# Reshaping a nanobody against a bacterial DUF1579 protein

The starting design was a nanobody (VHH) that laid its CDR3 loop across the strands of its target, a bacterial DUF1579 domain-containing protein. All structures and binding outcomes described here were predicted by computation, and none was measured.

Target sequence: MTKNENTSSMHMSRPQPDPALSRLEKLVGTWELKGRTLNSKEDNISGWSTFEWLPGEFFLQIRGEITFKGVRSQSVEIISYDPTSQAFPSNVYSDMSGNVLPYEWDVQGNIVTHWTKGAKYTGTLSEDGNTLDGGWRPDEGAEVTDGAAYDATMTRVQDRK

Starting nanobody: EVQLVESGGGLVQPGGSLTLSCAASGFTFSDSVMAWYRQAPGKKRELVAYITPSGRPHYMDSVKGRFTISRDNAKNSVYLQMNSLRAEDTAVYYCAKVDMGSASMGPFGSIYWGQGTLVTVSS

Folding the sequences together gives this model.
């Protein structure tokens, strides 16, 4: 017997991802985003994102790019599960600053919510899982800015062969 | 309260130069993306250039090589040096603070605008 024993023959088993993480599975894949601020008659937000499990499946990574009024930003977001709060906290790492931005997620059925300080996203997945329609809204009392409220549709990118 | 005050606009001959300035207050300037937009008569407001907190500039193709964006974090100011001006550069120029969110599930983005400064390029 050698020293992995702590893990296999005599000792503790390896931790497994919390079953609650399976609620995120419907988000896995690559999406195109198109949207507009509520004060715009035309789409002025575009982008893409890829949701994929990291090795071990404890964490869901989101990598993507958004463009808003000509300014592009790329980011990575890492979502985890907190069994105490029964929520999915996440951290965002953007090419626009060195600050780590805390967010939170929840997914209940086809309803997806995602929030940070001052704003909340609410969206609904289509029954076929290929379209997510939703929007961001500032919290009551938050600063009013151009672009603080917007609607967006994410559409799953189909596999190419 | 975020405030952005543009200055330096005016009438200039084709081929001439002009420097626009924007004084900022009400936020941590050194952490913000700053931009210049312009709006010509009858056209939509369009990006000209932006500069990241670290000072990395980005330009639209129509101004690349002629315009230079810069920032001075000690003075909370952003500048647009415009050289080799053309009639098509005639517009109201707006300073902007741009907040970009995550690319996940719809970004949280917002823009604060200045009041604008008019640049006229005419013979």
């Amino acid at each position: 017997m050698t020293k992995n024993e702590n893990t296999s023959s005599m000792h503790m088993s390896r931790p497994q991802p919390d079953p609650a993480l399976s609620r995120l599975e419907k988000l896995v894949g690559t999406w195109e985003l198109k949207g507009r601020t509520l004060n715009s008659k035309e789409d002025n937000i575009s982008g893409w994102s890829t949701f994929e499990w990291l090795p071990g499946e404890f964490f869901l990574q989101i990598r993507g790019e958004i463009t808003f009024k000509g300014v592009r930003s790329q980011s990575v977001e890492i979502i985890s599960y907190d069994p105490t709060s029964q929520a999915f906290p996440s951290n965002v790492y953007s090419d626009m600053s060195g600050n780590v931005l805390p967010y939170e997620w929840d997914v209940q059925g086809n309803i997806v919510t995602h929030w940070t300080k001052g704003a909340k996203y609410t969206g609904t997945l289509s029954e076929d899982g290929n379209t997510l329609d939703g929007g961001w809204r500032p919290d009551e009392g938050a600063e009013v800015t151009d672009g603080a409220a917007y609607d967006a549709t994410m559409t799953r990118v189909q596999d190419r062969k | 309260e975020v405030q952005l005050v543009e200055s330096g606009g005016g009438l200039v001959q084709p081929g001439g130069s002009l420097t626009l300035s924007c004084a900022a207050s009400g936020f941590t300037f050194s952490d913000s993306v700053m931009a210049w937009y312009r709006q010509a008569p009858g056209k939509k407001r369009e990006l000209v250039a932006y500069i990241t907190p670290s000072g990395r500039p980005h330009y639209m193709d129509s101004v690349k090589g002629r315009f230079t964006i810069s920032r001075d974090n000690a003075k909370n100011s952003v500048y647009l040096q415009m050289n080799s001006l053309r009639a098509e550069d005639t517009a109201v120029y707006y300073c902007a603070k741009v907040d970009m969110g995550s690319a996940s599930m719809g970004p949280f983005g917002s823009i604060y605008w200045g009041q604008g400064t008019l640049v006229t390029v005419s013979s």

Residues are numbered sequentially along each chain, without an antibody numbering scheme.

In CDR3, M100 lay against the target's I66, F68, V71, S73 and M96, while M105 reached a hydrophobic patch around target W105. Binder S102 and S104 hydrogen-bonded to target E77, and binder I111 rested beside target F68 and K69. Outside that loop, binder L47 and Y50 met target V71, and framework K44 formed a salt bridge with target E42.

Each round mutated the parent, meaning the best design up to that point.

## Round 1: Y50Q + G106M + F108D + S110Q

Y50Q + G106M + F108D + S110Q came out behind in the prediction, so the starting design remained the parent. Binder position 50 exchanged its contact with target V71 for a hydrogen bond to the R72 backbone. M106 added packing against target W105, Y121 and W136, D108 hydrogen-bonded to target Y103, and Q110 met target A148. However, binder Y37, S102 and A103 each lost packing, suggesting that the new contacts came at the expense of the surrounding fit.

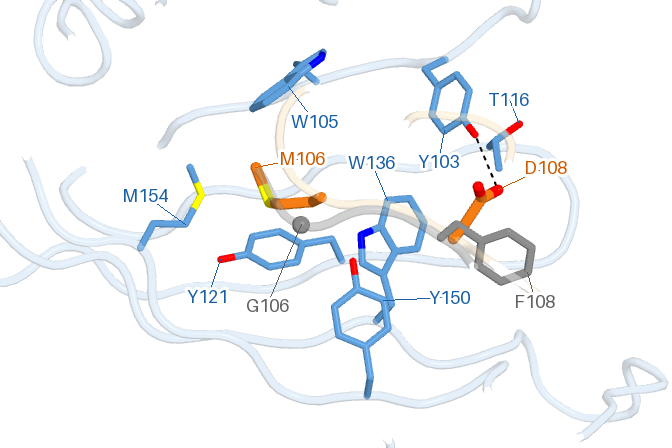
G106M and F108D near target Y103, W105, Y121 and W136, with old side chains in gray, new ones in orange and target residues in blue. Here and below, any dashes link polar atoms that lie close in one sampled model; the text goes by what most predictions agree on, which may be fewer bonds.

## Round 2: P107L

P107L left predicted affinity essentially unchanged and was not kept. The proline had touched target I45, I66 and Y150, with a backbone hydrogen bond to Y150. Leucine settled against target A119 and W136 instead, while binder M100 lost contact with target F68. One set of hydrophobic contacts apparently substituted for another.

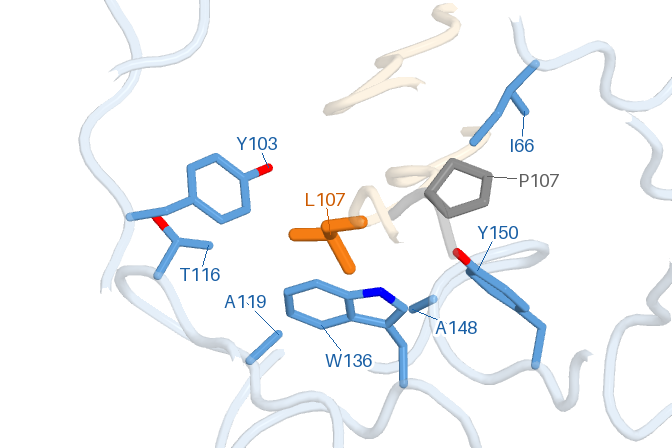
P107L among target I66, A119, W136 and Y150.

## Round 3: Y50L + M100L + I111V + Y112Q

With Y50L + M100L + I111V + Y112Q, predicted affinity fell sharply, and the parent stayed. Binder Y50, M100 and I111 had together covered the target surface around F68 and V71, and Y112 had leaned on target T145. The mutant could not be placed reliably, so its contacts were unknown. Trimming several side chains around the same hydrophobic surface may have left too little to hold it.

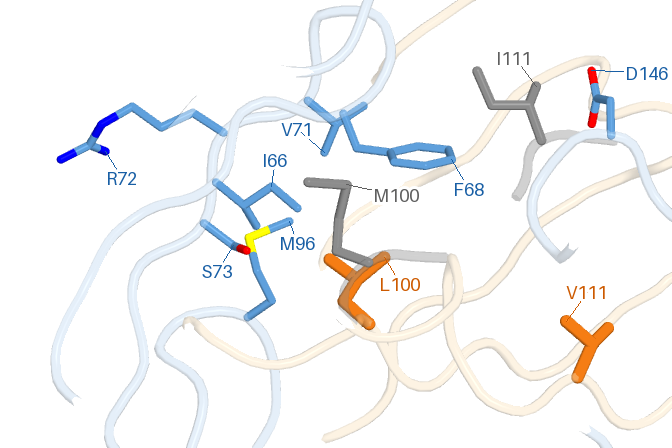
M100L and I111V with target I66, F68, V71 and M96.

## Round 4: D31Y + G101T + G106S + S110F

The D31Y + G101T + G106S + S110F variant was expected to be a weaker binder and was dropped. Binder position 31 remained at the fringe, near target N99. T101 gained a hydrogen bond to target Y103, and F110 reached target A148. S106 touched target Y121 but lacked the glycine's backbone hydrogen bonds to W136 and Y150. Binder W113 also lost its bond to target D146. These losses may have outweighed the gains, although no single mutation could be blamed.

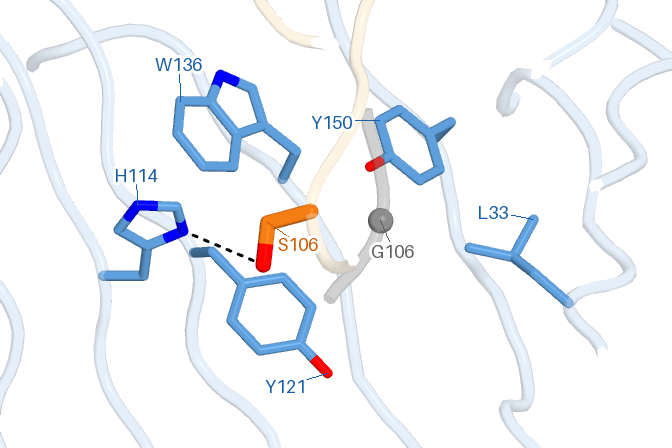
G106S beside target Y121, W136 and Y150.

## Round 5: V98T + S110T

V98T + S110T was expected to reduce affinity, and neither mutation was retained. Binder V98 had sat against target V71, whereas threonine only grazed target F68. Position 110 stayed marginal. In the framework, W113 gained packing with target D146 and Y37 lost it with target K69. Threonine resembles valine in shape but replaces a methyl group with a hydroxyl, plausibly a poor match for this nonpolar surface.

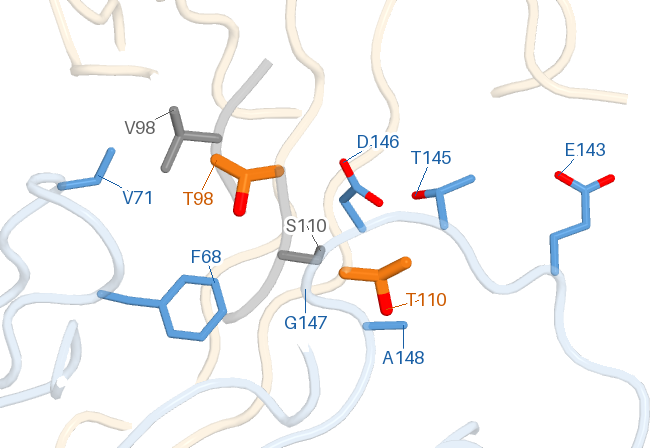
V98T and S110T with target F68, V71, D146 and A148.

## Round 6: I111W

Predicted affinity rose with I111W, and this variant became the parent. Tryptophan preserved the isoleucine's contacts with target F68 and K69 and its backbone hydrogen bond to D146, while extending its packing to target V71 and D146. The broad indole ring probably covered this region more fully, enough to offset the loss of packing between binder Y37 and target K69.

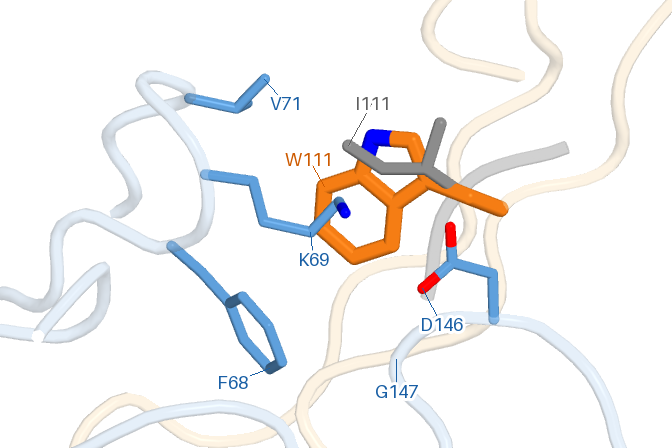
I111W next to target F68, K69, V71 and D146.

## Round 7: S104V

S104V came out level with the parent in the prediction and was set aside. Serine had contacted target I62, whereas valine met S49 and G64 and made a backbone hydrogen bond to S75. Its neighbors paid a price: binder S102 lost its hydrogen bond to target E77, and binder A103 lost contact with target G64 and E65. The gains and losses seemed to cancel.

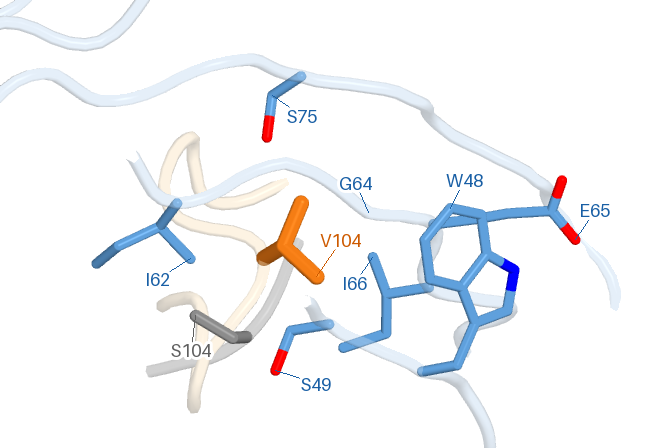
S104V among target S49, I62, G64 and S75.

## Round 8: W111N

W111N was expected to make a much weaker binder, so tryptophan stayed. Asparagine merely brushed target T145 and D146, giving up the packing against F68, K69 and V71 and the backbone bond to D146. Binder S110 also lost a hydrogen bond to target T145. A small polar side chain apparently could neither cover the hydrophobic surface nor hold the nearby backbone in place.

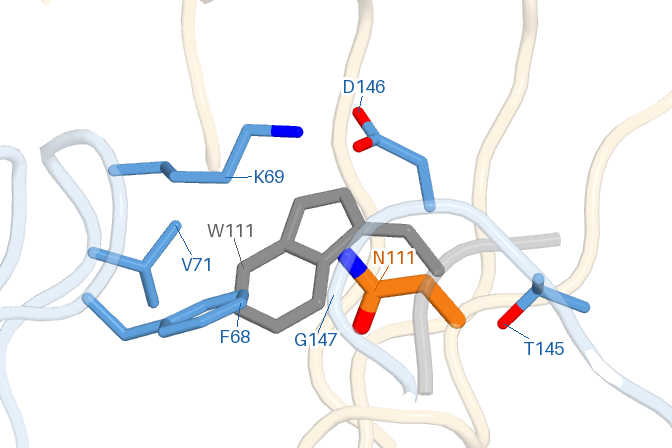
W111N with target F68, K69, V71, T145 and D146.

## Round 9: P107D + F108T

P107D + F108T came out ahead in the prediction and was carried forward. The parent's loop was by now modelled differently from the starting one, with P107 against target Y103, T116 and W136, and F108 against target I66, F68 and Y150.

D107 kept contact with target Y103, hydrogen-bonded to it and added a backbone bond to Y150. T108 lay against target W136, and binder G109 gained a backbone bond to target G147. A carboxylate is a good partner for a tyrosine hydroxyl, which may have helped, but the effects of the two mutations were not separated.

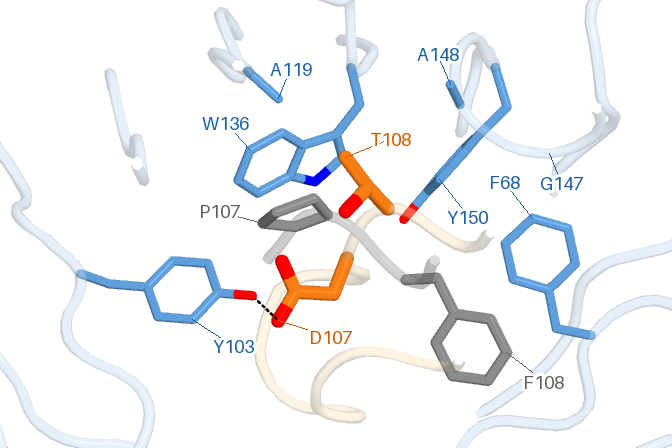
P107D and F108T near target Y103, W136, G147 and Y150.

## Round 10: T52R + M100F + M105L + T108P

T52R + M100F + M105L + T108P was expected to enhance affinity and gave the next parent. In CDR2, R52 reached the backbone of target D95, where threonine had made no lasting contact. F100 retained the methionine's partners and added target I66. L105 kept target W105, Y121 and M154, exchanged F51 and L132 for H114, and made a backbone bond to Y150. P108 left target W136 for I45, F68, G147 and Y150.

Binder G109 lost its backbone bonds to target G147 and A148. Broader packing and new hydrogen bonds elsewhere presumably compensated, with the credit belonging to the whole set.

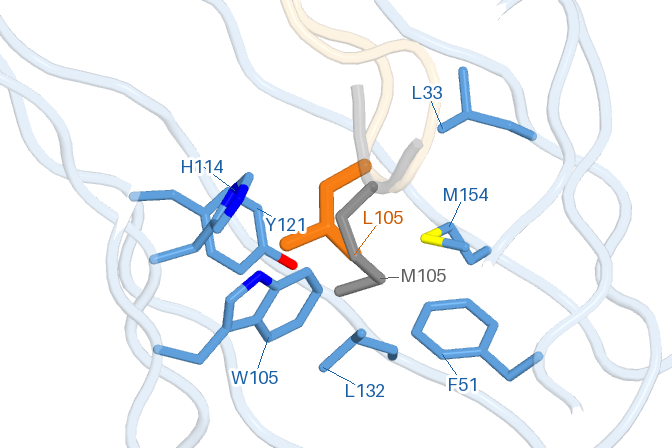
M105L among target F51, W105, H114, Y121 and M154.

## Round 11: S110A

Predicted affinity held steady with S110A, and the parent kept its serine. Both side chains only skimmed target T145 and D146, so the hydroxyl appeared to contribute little in this parent.

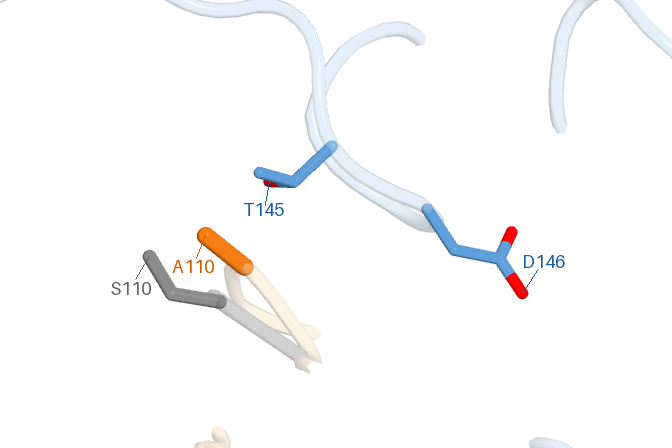
S110A beside target T145 and D146.

## Round 12: S110A + W111I

Predicted affinity fell with S110A + W111I, and the pair was discarded. A110 remained peripheral. I111 kept target F68, K69 and the backbone bond to D146, but no longer reached V71. Binder F100 also lost target I66 and F68, though binder Y50 gained target M96. Since S110A alone had been neutral, the loss of tryptophan was the likely cause, in agreement with round 6.

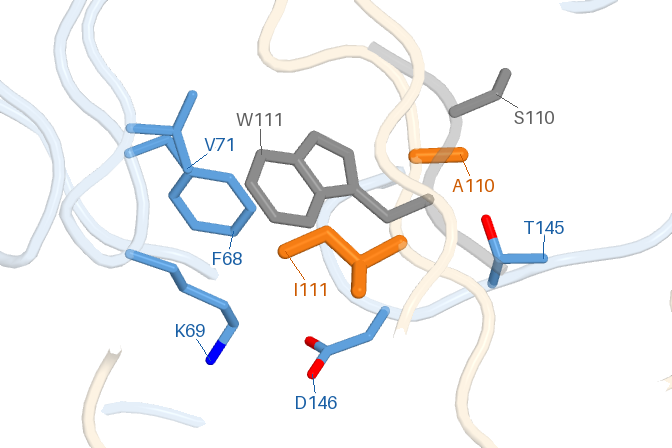
S110A and W111I with target F68, K69, V71 and D146.

## Round 13: Y50K

Y50K came out far behind in the prediction, leaving the parent unchanged. The tyrosine had rested on target V71, while lysine made only glancing contact with V71, R72 and M96. Binder G106 gained a backbone bond to target Y150, to no evident benefit. Losing the aromatic surface and bringing a positive charge near target R72 could both have contributed.

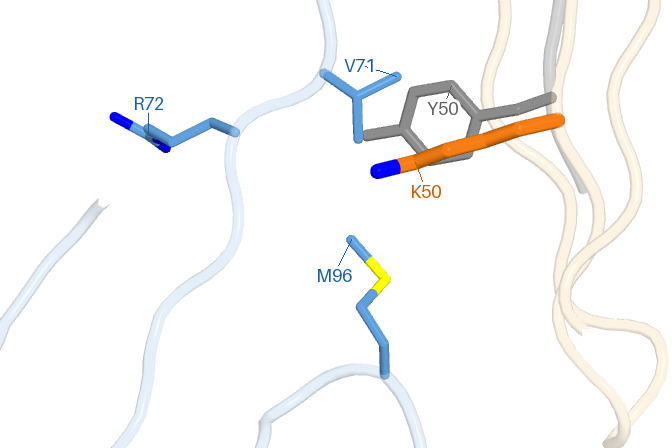
Y50K near target V71, R72 and M96.

## Round 14: G109I + S110A

G109I + S110A was expected to reduce affinity greatly and was not adopted. Glycine had hardly engaged the target, whereas I109 contacted target I45, F68, G147 and Y150 and made a backbone bond to A148. A110 now touched target T145.

The surface taken by isoleucine, however, had belonged to binder P108, which shifted to target Y103 and A119. Binder S102 also lost its backbone bond to target Y103. With S110A neutral alone, G109I probably did the damage by displacing the loop. A residue can gain contacts while the design as a whole loses.

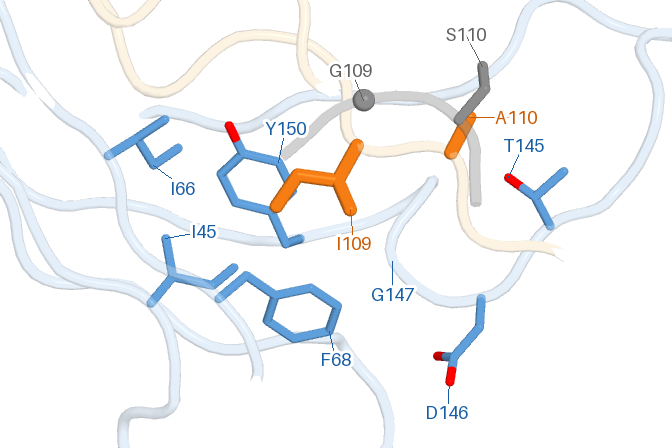
G109I and S110A with target I45, F68, T145, G147 and Y150.

## Round 15: H58Y + A103G + G109I + W111I

The H58Y + A103G + G109I + W111I variant was expected to be a weaker binder than the parent, which was retained. Binder position 58 had no stable contact before or after. G103 gave up the alanine's packing along target G64, E65 and I66 and its backbone bond to S75. I109 again took target I45 from binder P108, and I111 again fell short of target V71. The contacts did not explain why this setback was smaller than that of round 14.

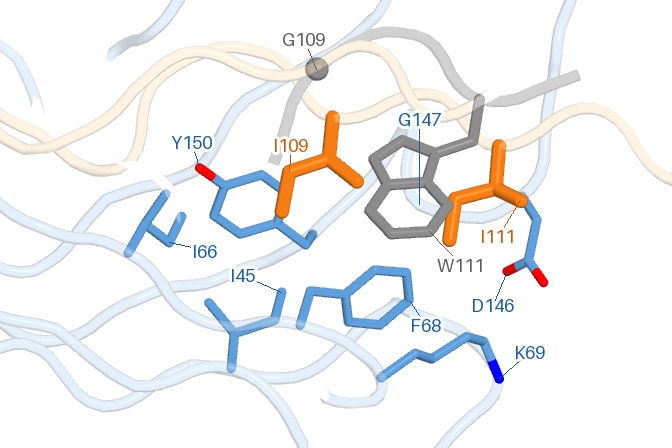
G109I and W111I among target I45, I66, F68, K69 and Y150.

## The final design

The best design was the one from round 10, which came out far ahead of the start in the prediction and had a confidently modelled interface. Relative to the start, it carried T52R + M100F + M105L + P107D + F108P + I111W.

Final nanobody: EVQLVESGGGLVQPGGSLTLSCAASGFTFSDSVMAWYRQAPGKKRELVAYIRPSGRPHYMDSVKGRFTISRDNAKNSVYLQMNSLRAEDTAVYYCAKVDFGSASLGDPGSWYWGQGTLVTVSS

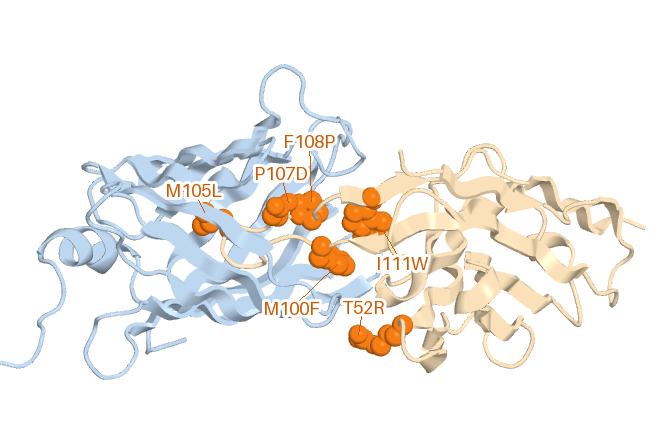
The final complex, with the target in pale blue, the binder in pale orange and side chains that differ from the start as orange spheres.

## What this target wants from a binder

The predictions favored broad hydrophobic coverage of the target surface around F68 and V71. The clearest evidence was for tryptophan at binder position 111 and tyrosine at 50, both tested by single mutations. Phenylalanine at 100 joined that coverage, leucine at 105 occupied the patch around target W105, and proline at 108 lay against target I45 and Y150, although these three were supported only as part of a group.

Around this packing, the favored design placed polar side chains where they had partners: D107 with target Y103, R52 with the backbone of target D95, and S102 and S104 with target E77. It kept small residues at binder positions 103 and 109, while 110 tolerated either serine or alanine.

The predictions argued against a smaller or polar side chain at 111, lysine at 50 and, probably, bulk at 109. They gave no reward for new contacts that simply displaced those of a neighboring residue.